# Refining a minibinder against an ArsR family regulator

The target is an ArsR family transcriptional regulator from Sulfolobaceae, possibly a single domain of it.

Target sequence: MTAKELLNPSILKILYILFKEGEINISKLAKETKLNYSTLLKYIEILEQKKLIEVIRGDRSKIIRLNYANPKVIILKNLFEELEDI

Starting design, a helical minibinder of 85 residues: SEEEEEEELFFFRKVRRAVEKLSGGGGGSAAKFEAFAALMVYIVENDVTAEDLRKMSPEELEKVLKEYSKELEKEEEEEEEEEEN

In silico complex, binder last:
């Protein structure tokens, strides 16, 4: 399995937003990334397959959040926080 | 543990210094984004642990940052050309 799919600028923007906010409503994520909904769902599926995020389905919306059960997500969150302090 | 915390701080100081070198001291948000993206891809692609990162030399870190930042720029250029054509 390769991580080259993560070199996609739109996927990187999605991850940046998630590391900054922790979780986000899918409609707000689409607005912030300026992605159409079908494209966003495709990228969300990729991130979910790599176990970087989880999708939580509510009554009216999907909540996208980091998968903190994955040790790599914890490492990346700490890295993100340190880089933001620069 | 406190020893692990101190080693993590040492690693993050190396990252900070490498980003400053590659950005020429500008330190903009674009440089931070590129550094984060490069390290994220490296970590996921190579199944890297926190200990592996702490053992990484400053030279290895700079090489990773350069390699993946260059690759990201190449992917952006290819997307723009396809959309225009």
């Amino acid at each position: 399995m390769t991580a080259k799919e993560l070199l996609n600028p739109s996927i990187l923007k999605i991850l940046y937003i998630l590391f900054k906010e922790g979780e986000i409503n899918i409609s707000k994520l689409a607005k912030e990334t300026k992605l159409n909904y079908s494209t966003l769902l495709k990228y969300i599926e990729i991130l979910e397959q790599k176990k970087l995020i989880e999708v939580i389905r509510g009554d009216r919306s999907k909540i996208i959040r980091l998968n903190y059960a994955n040790p790599k997500v914890i490492i990346l969150k700490n890295l993100f926080e340190e880089l933001e302090d620069i | 543990s406190e020893e692990e915390e101190e080693e993590e701080l040492f690693f993050f100081r190396k990252v900070r210094r490498a980003v400053e070198k590659l950005s020429g001291g500008g330190g903009g948000s674009a440089a931070k984004f590129e550094a984060f993206a490069a390290l994220m891809v490296y970590i996921v692609e190579n199944d890297v642990t926190a200990e592996d990162l702490r053992k990484m030399s400053p030279e290895e870190l700079e090489k990773v940052l350069k390699e993946y930042s260059k690759e990201l720029e190449k992917e952006e250029e290819e997307e723009e050309e396809e959309e225009e054509n």

All structures and effects on binding described here are computed predictions, not laboratory measurements.

The binder's second helix lies across a largely hydrophobic surface, where its Phe36 and Met40 reach target Leu15, Phe19, Leu76, Phe80 and Leu83. The first helix runs beside the target's C-terminal stretch, from Asn78 to Ile86, and the fourth meets target Leu7, Pro9 and Leu12. Each candidate mutates the working design, meaning the best binder so far, and is compared with it.

1. D47S replaces a loop aspartate that forms a salt bridge with target Lys72. The mutation is predicted to weaken binding and is dropped. The binder can no longer be placed reliably on the target, possibly because serine cannot supply the charge pairing.

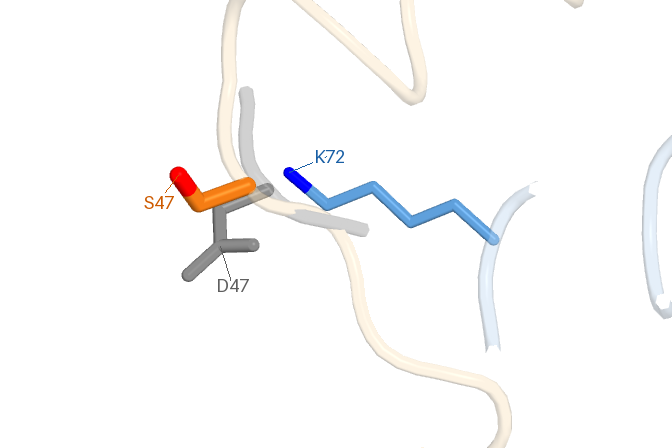
D47S beside target Lys72, with the old side chain gray, the new one orange and the target residue blue. The close-ups each come from a single predicted structure, whose polar contacts are dashed; the text goes by what most predictions agree on, which may be fewer bonds.

2. E75K reverses the charge of a fourth-helix residue resting against target Leu7. This candidate is superior by the score and becomes the working design. Lys75 reaches both Leu7 and Pro9 of the target, which may suit its longer hydrocarbon stem. Farther away, binder Arg16 gains a salt bridge to target Asp85, so the benefit need not be wholly local.

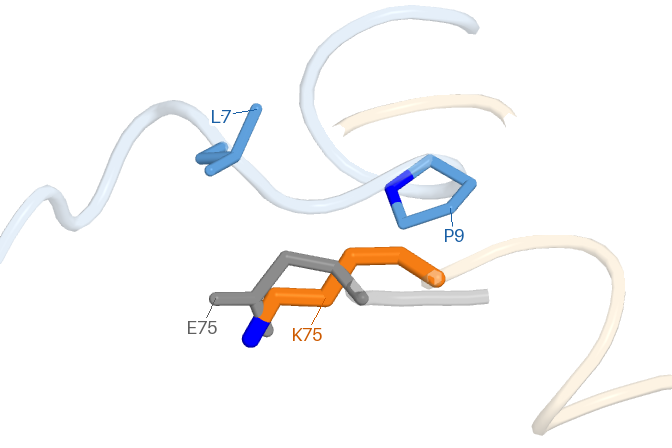
E75K with target Leu7 and Pro9.

3. F12Y adds a hydroxyl to a first-helix ring that lies against target Asn78, Leu79 and Glu82. Predicted binding is essentially unchanged, and Phe12 stays. Tyrosine keeps those neighbors and adds a hydrogen bond to Asn78, which may only repay the cost of taking the hydroxyl out of water.

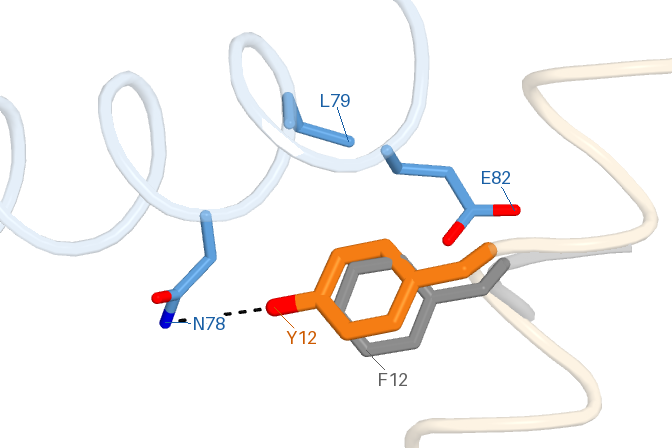
F12Y with target Asn78, Leu79 and Glu82.

4. E76M changes a fourth-helix glutamate that touches target Pro9. It is predicted to strengthen binding and is carried forward. Met76 has the same partner, and a nonpolar side chain probably suits the proline ring better than a carboxylate does.

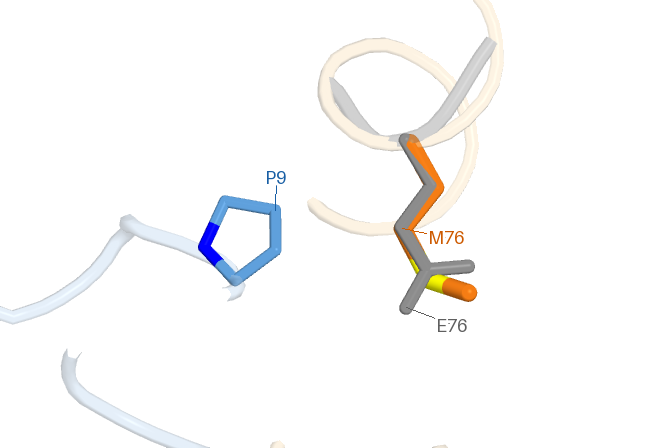
E76M beside target Pro9.

5. R13K exchanges basic residues at a first-helix position with no lasting target contact. The candidate is about level by the score and is not adopted. Lysine also stays clear of the target, consistent with a position outside the interface.

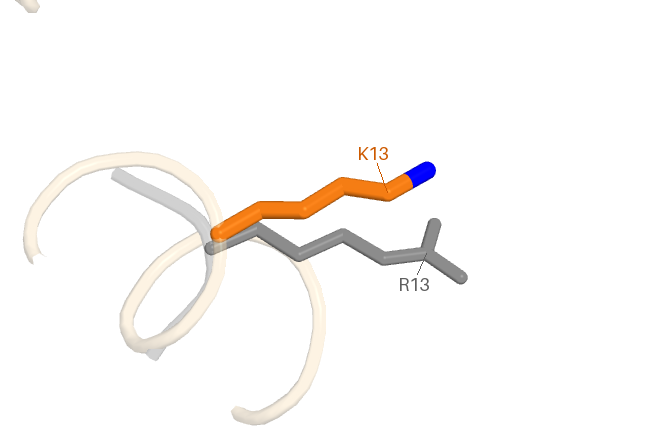
R13K, with no target residue near enough to draw.

6. E45M alters a second-helix glutamate that, in the working design, touches target Lys4 and Leu6, hydrogen-bonds to the backbone of Glu5 and Leu6, and pairs with Lys50. The result is inferior by the score, so Glu45 remains. Methionine meets only target Ala3, apparently too little to make up for the lost polar interactions.

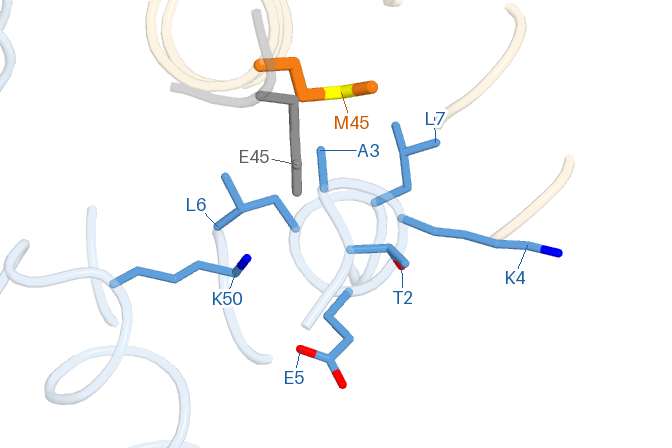
E45M with target Thr2 through Leu7 and Lys50.

7. F11M, V44L and E45I come together. First-helix Phe11 touches target Leu79, second-helix Val44 touches target Leu6 and Leu52, and Glu45 holds the network just described. The combination is predicted to strengthen binding, and all three enter the working design. Met11 has no lasting contact, Leu44 extends its reach to target Lys72 and Leu76, and Ile45 lies against target Ala3 and Leu7. Fuller hydrophobic packing may outweigh the lost polar bonds, but no single mutation can be credited.

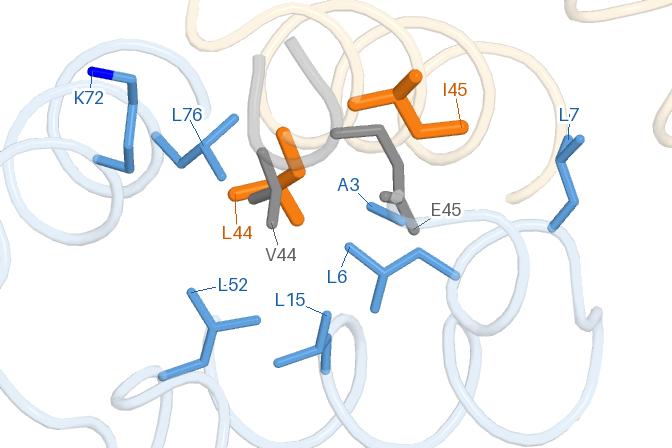
V44L and E45I among target Ala3, Leu6, Leu7, Leu52, Lys72 and Leu76.

8. L53K replaces a third-helix leucine that only grazes target Ile75 and Leu79. This is predicted to weaken binding greatly, and Leu53 is retained. No dependable bound arrangement emerges. Such light contacts hardly explain the loss, though a charge here might disturb the binder's own core or the adjoining nonpolar interface.

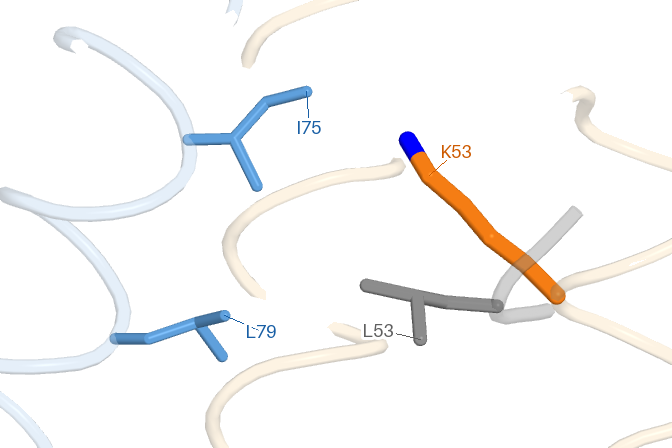
L53K laid onto the earlier design's pose, near target Ile75 and Leu79.

9. F12W, S23K and A37D span the first two helices. Phe12 meets target Asn78, Leu79 and Glu82, Ser23 brushes target Ile86, and Ala37 sits against target Leu12. The candidate is inferior by the score and is set aside. Trp12 and Asp37 keep the old partners, and Lys23 hydrogen-bonds to the Ile86 backbone while binder Lys32 loses its own bond there. A carboxylate pressed against leucine is a plausible cost, although it is not tested alone.

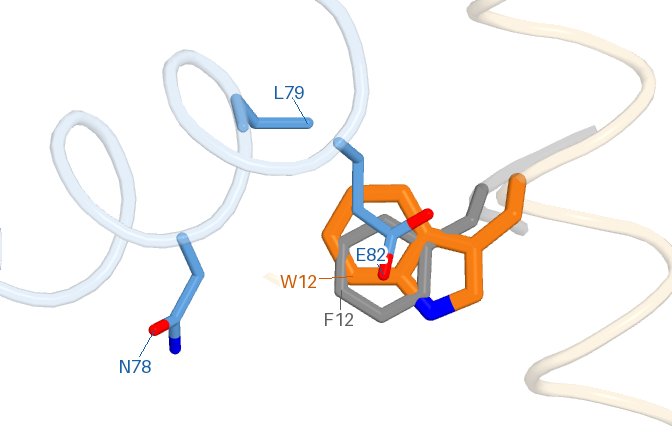
F12W with target Asn78, Leu79 and Glu82.

10. M40V shortens a second-helix side chain that reaches target Leu12, Leu15, Tyr16, Phe19 and Leu76. Predicted binding weakens, so methionine stays. Valine retains only Leu12 and Leu76, and neighboring binder Phe36 loses target Leu76, Leu79 and Leu83. A long, flexible side chain seems to fill this space better than a short, branched one.

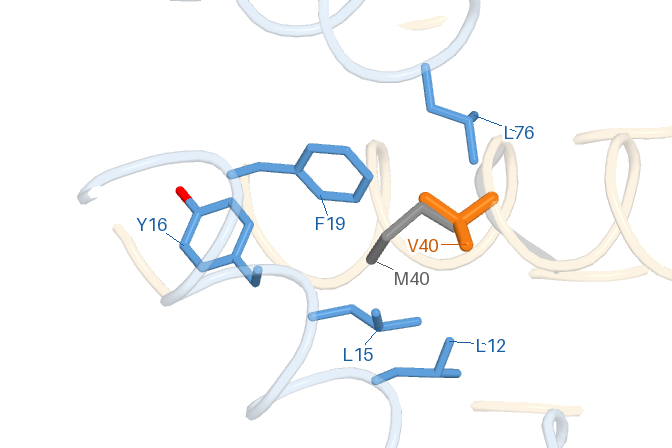
M40V among target Leu12, Leu15, Tyr16, Phe19 and Leu76.

11. F12M, F36E and L39N change three residues that share target Leu79. Phe12 also meets target Asn78 and Glu82, and Phe36 meets target Tyr16, Phe19, Leu76, Phe80 and Leu83. By the score this candidate is far inferior, and it is discarded. Its position on the target is too uncertain to assign contacts. Burying a charge and an amide in so oily a patch is the likely penalty, though the three effects cannot be separated.

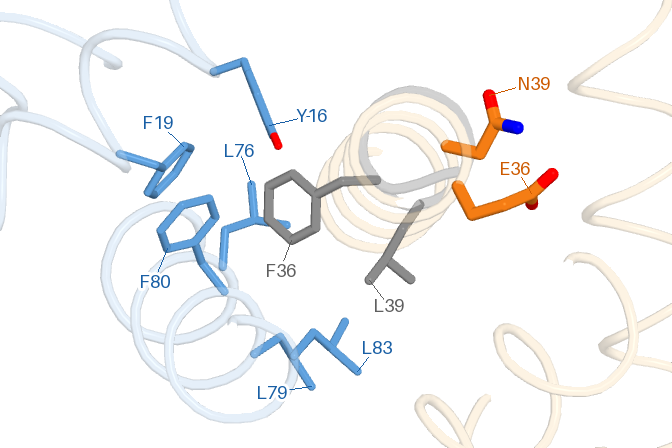
F36E and L39N laid onto the earlier design's pose, with target Tyr16, Phe19, Leu76, Leu79, Phe80 and Leu83.

12. F36Y, A37R and V48I involve the same central phenylalanine, the alanine against target Leu12, and a loop valine that skims target Lys72 and Ile75. Together they are predicted to weaken binding, and none is kept. Arg37 and Ile48 have the same neighbors as before, but Tyr36 leaves the target's aromatic residues and lies against its Leu79, Glu82, Leu83 and Ile86. The hydroxyl, the bulky arginine or both may shift the binder.

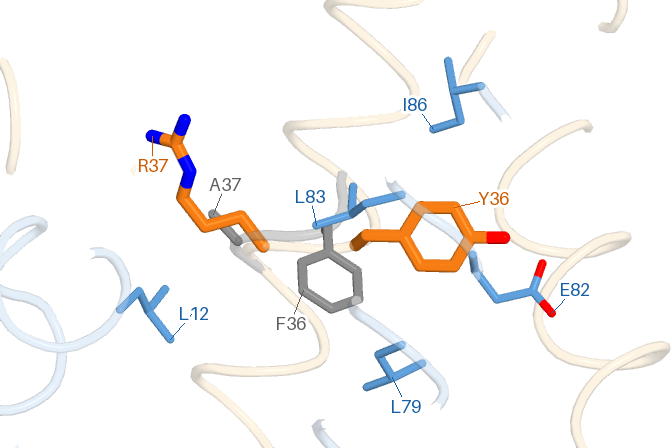
F36Y and A37R, with the old binder laid onto the new pose, near target Leu12, Leu79, Glu82, Leu83 and Ile86.

13. F12L, K32Y and L72Y each fall in a different helix. Phe12 touches target Asn78, Leu79 and Glu82, Lys32 hydrogen-bonds to the backbone of target Glu84 and Ile86, and Leu72 touches target Leu12. The set proves inferior by the score and is dropped. Leu12 of the binder misses Asn78, Tyr32 touches Ile86 without the hydrogen bonds, and Tyr72 adds target Pro9. Either local loss could contribute, as could reduced packing along the second helix.

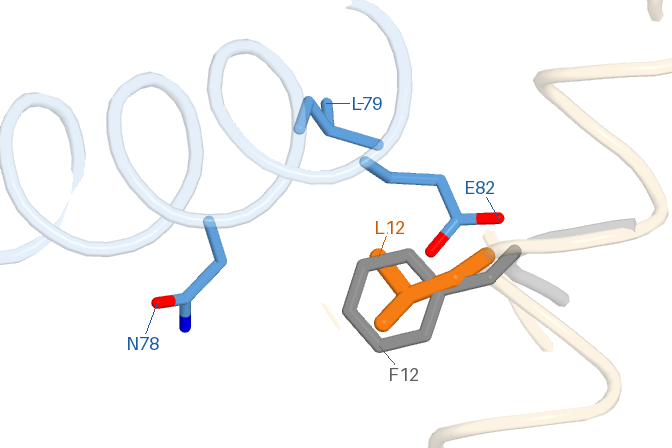
F12L with target Asn78, Leu79 and Glu82.

14. V41A trims a second-helix valine lying against target Leu7 and Leu12, while E79Q neutralizes a fourth-helix glutamate at the edge of target Pro9. The pair is predicted to strengthen binding and joins the working design. Ala41 keeps only Leu12, binder Tyr68 now meets target Leu7, and Gln79 rests on Pro9 and hydrogen-bonds to target Asn8. The gain may come from that bond, from repacking around the smaller alanine, or from both.

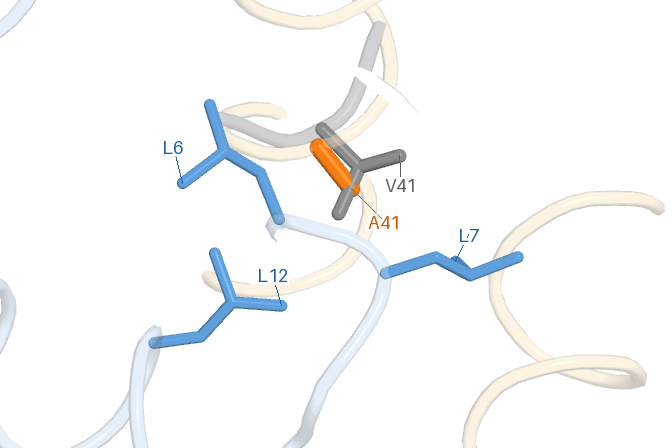
V41A with target Leu6, Leu7 and Leu12.

15. F12Y is combined with L72I and E81A. Phe12 has its usual partners, Leu72 now touches target Leu7, Pro9 and Leu12, and fourth-helix Glu81 has no persistent contact. The score shows no clear difference, so the working design stands. Tyr12 preserves the ring's contacts, Ile72 keeps only Leu12, and Ala81 stays off the target. Some packing at this edge appears dispensable, unless the mutations offset one another.

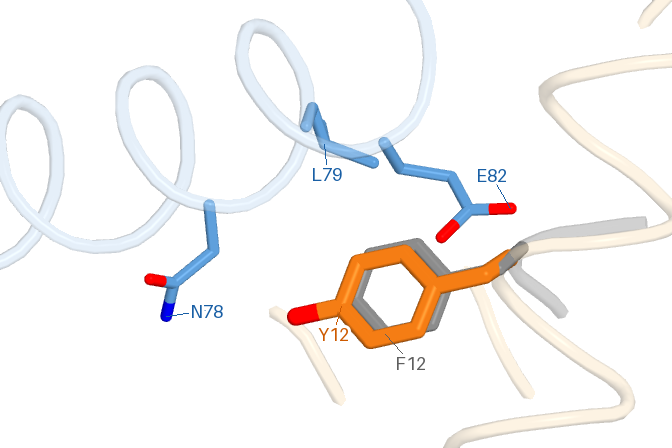
F12Y beside target Asn78, Leu79 and Glu82.

16. F12Y, I43V and E71I alter the same ring, a second-helix isoleucine against target Lys72 and Leu76, and a fourth-helix glutamate that grazes target Leu7. Predicted binding holds about steady, and the mutations are not adopted. Tyr12 keeps its neighbors, Val43 loses Lys72, and Ile71 settles against Leu7. A small loss and a small gain may cancel.

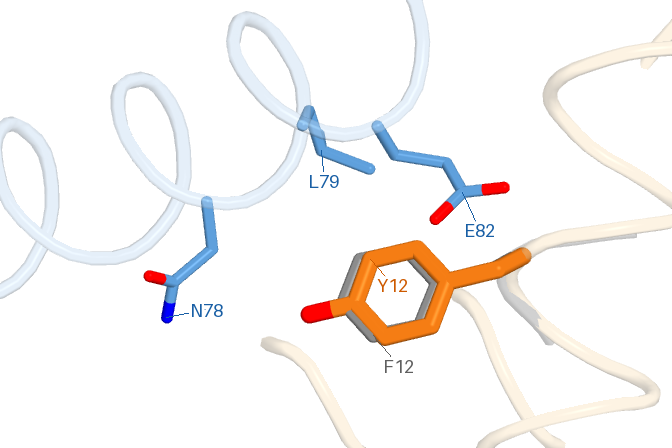
F12Y against target Asn78, Leu79 and Glu82.

17. E20K reverses a first-helix charge next to target Ile86, and I43V shortens the residue touching target Lys72 and Leu76. This candidate is roughly equal by the score, leaving the working design unchanged. Both new side chains keep those partners, which suggests tolerance at both positions.

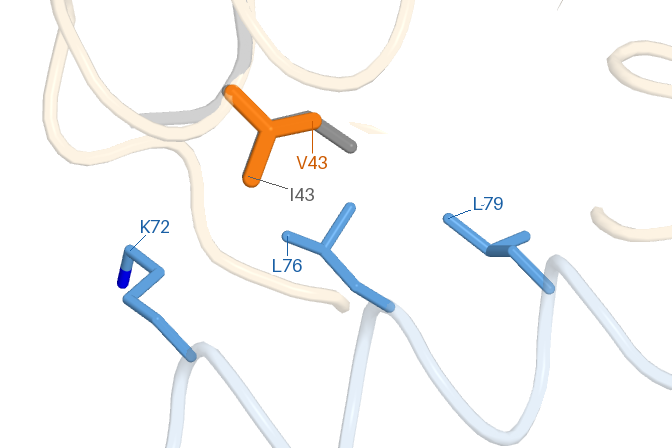
I43V with target Lys72, Leu76 and Leu79.

18. D47R reverses the charge of the loop aspartate paired with target Lys72. It is predicted to weaken binding sharply, and Asp47 stays. Arg47 scarcely reaches the lysine, the salt bridge is gone, and binder Ile43 also loses contact with Lys72. Repulsion between like charges would explain why arginine costs more than serine did earlier.

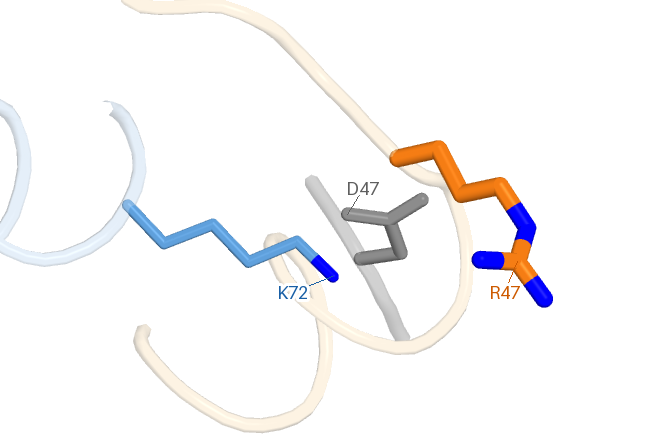
D47R beside target Lys72.

The best design overall is candidate 14, which carries F11M, V41A, V44L, E45I, E75K, E76M and E79Q. It is far superior to the start by the score, and its interface is predicted with confidence.

Final sequence: SEEEEEEELFMFRKVRRAVEKLSGGGGGSAAKFEAFAALMAYILINDVTAEDLRKMSPEELEKVLKEYSKELEKKMEEQEEEEEN

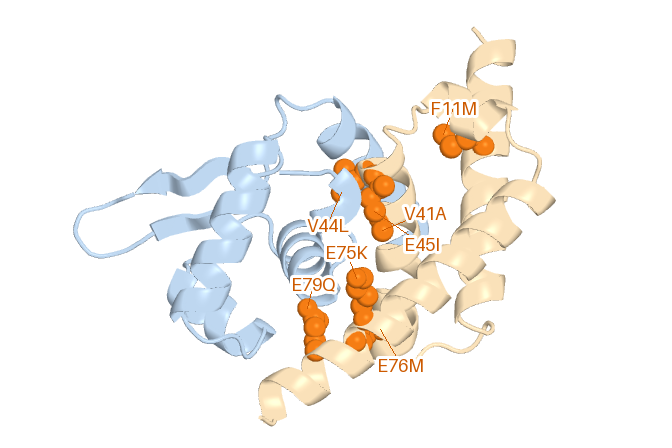
The final complex, with the target pale blue, the binder pale orange and side chains that differ from the start as orange spheres.

The predictions favor a hydrophobic second helix at the center of the interface. Binder Phe36 and a long Met40 cover the target patch around Tyr16, Phe19, Leu76 and Phe80, with binder Leu39 alongside and alanines at 37 and 41 facing target Leu12. Binder Leu44 and Ile45 extend this surface toward the target's N-terminus, although their benefit is seen only in combination.

Around that center, the predictions favor an acidic residue at binder position 47 opposite target Lys72, and phenylalanine or tyrosine at 12 over target Leu79. Binder Arg16 and Lys32 make polar links to the target's C-terminal end. On the fourth helix, the long side chains of Lys75 and Met76 suit the area around target Pro9, and Gln79 offers a hydrogen bond to target Asn8.

The changes to avoid are removing or reversing the charge at binder position 47, shortening Met40, placing lysine at 53 and giving up the polar bonds at 45 without added packing nearby. Combined mutations also argue against polar or charged residues at 36, 37 and 39.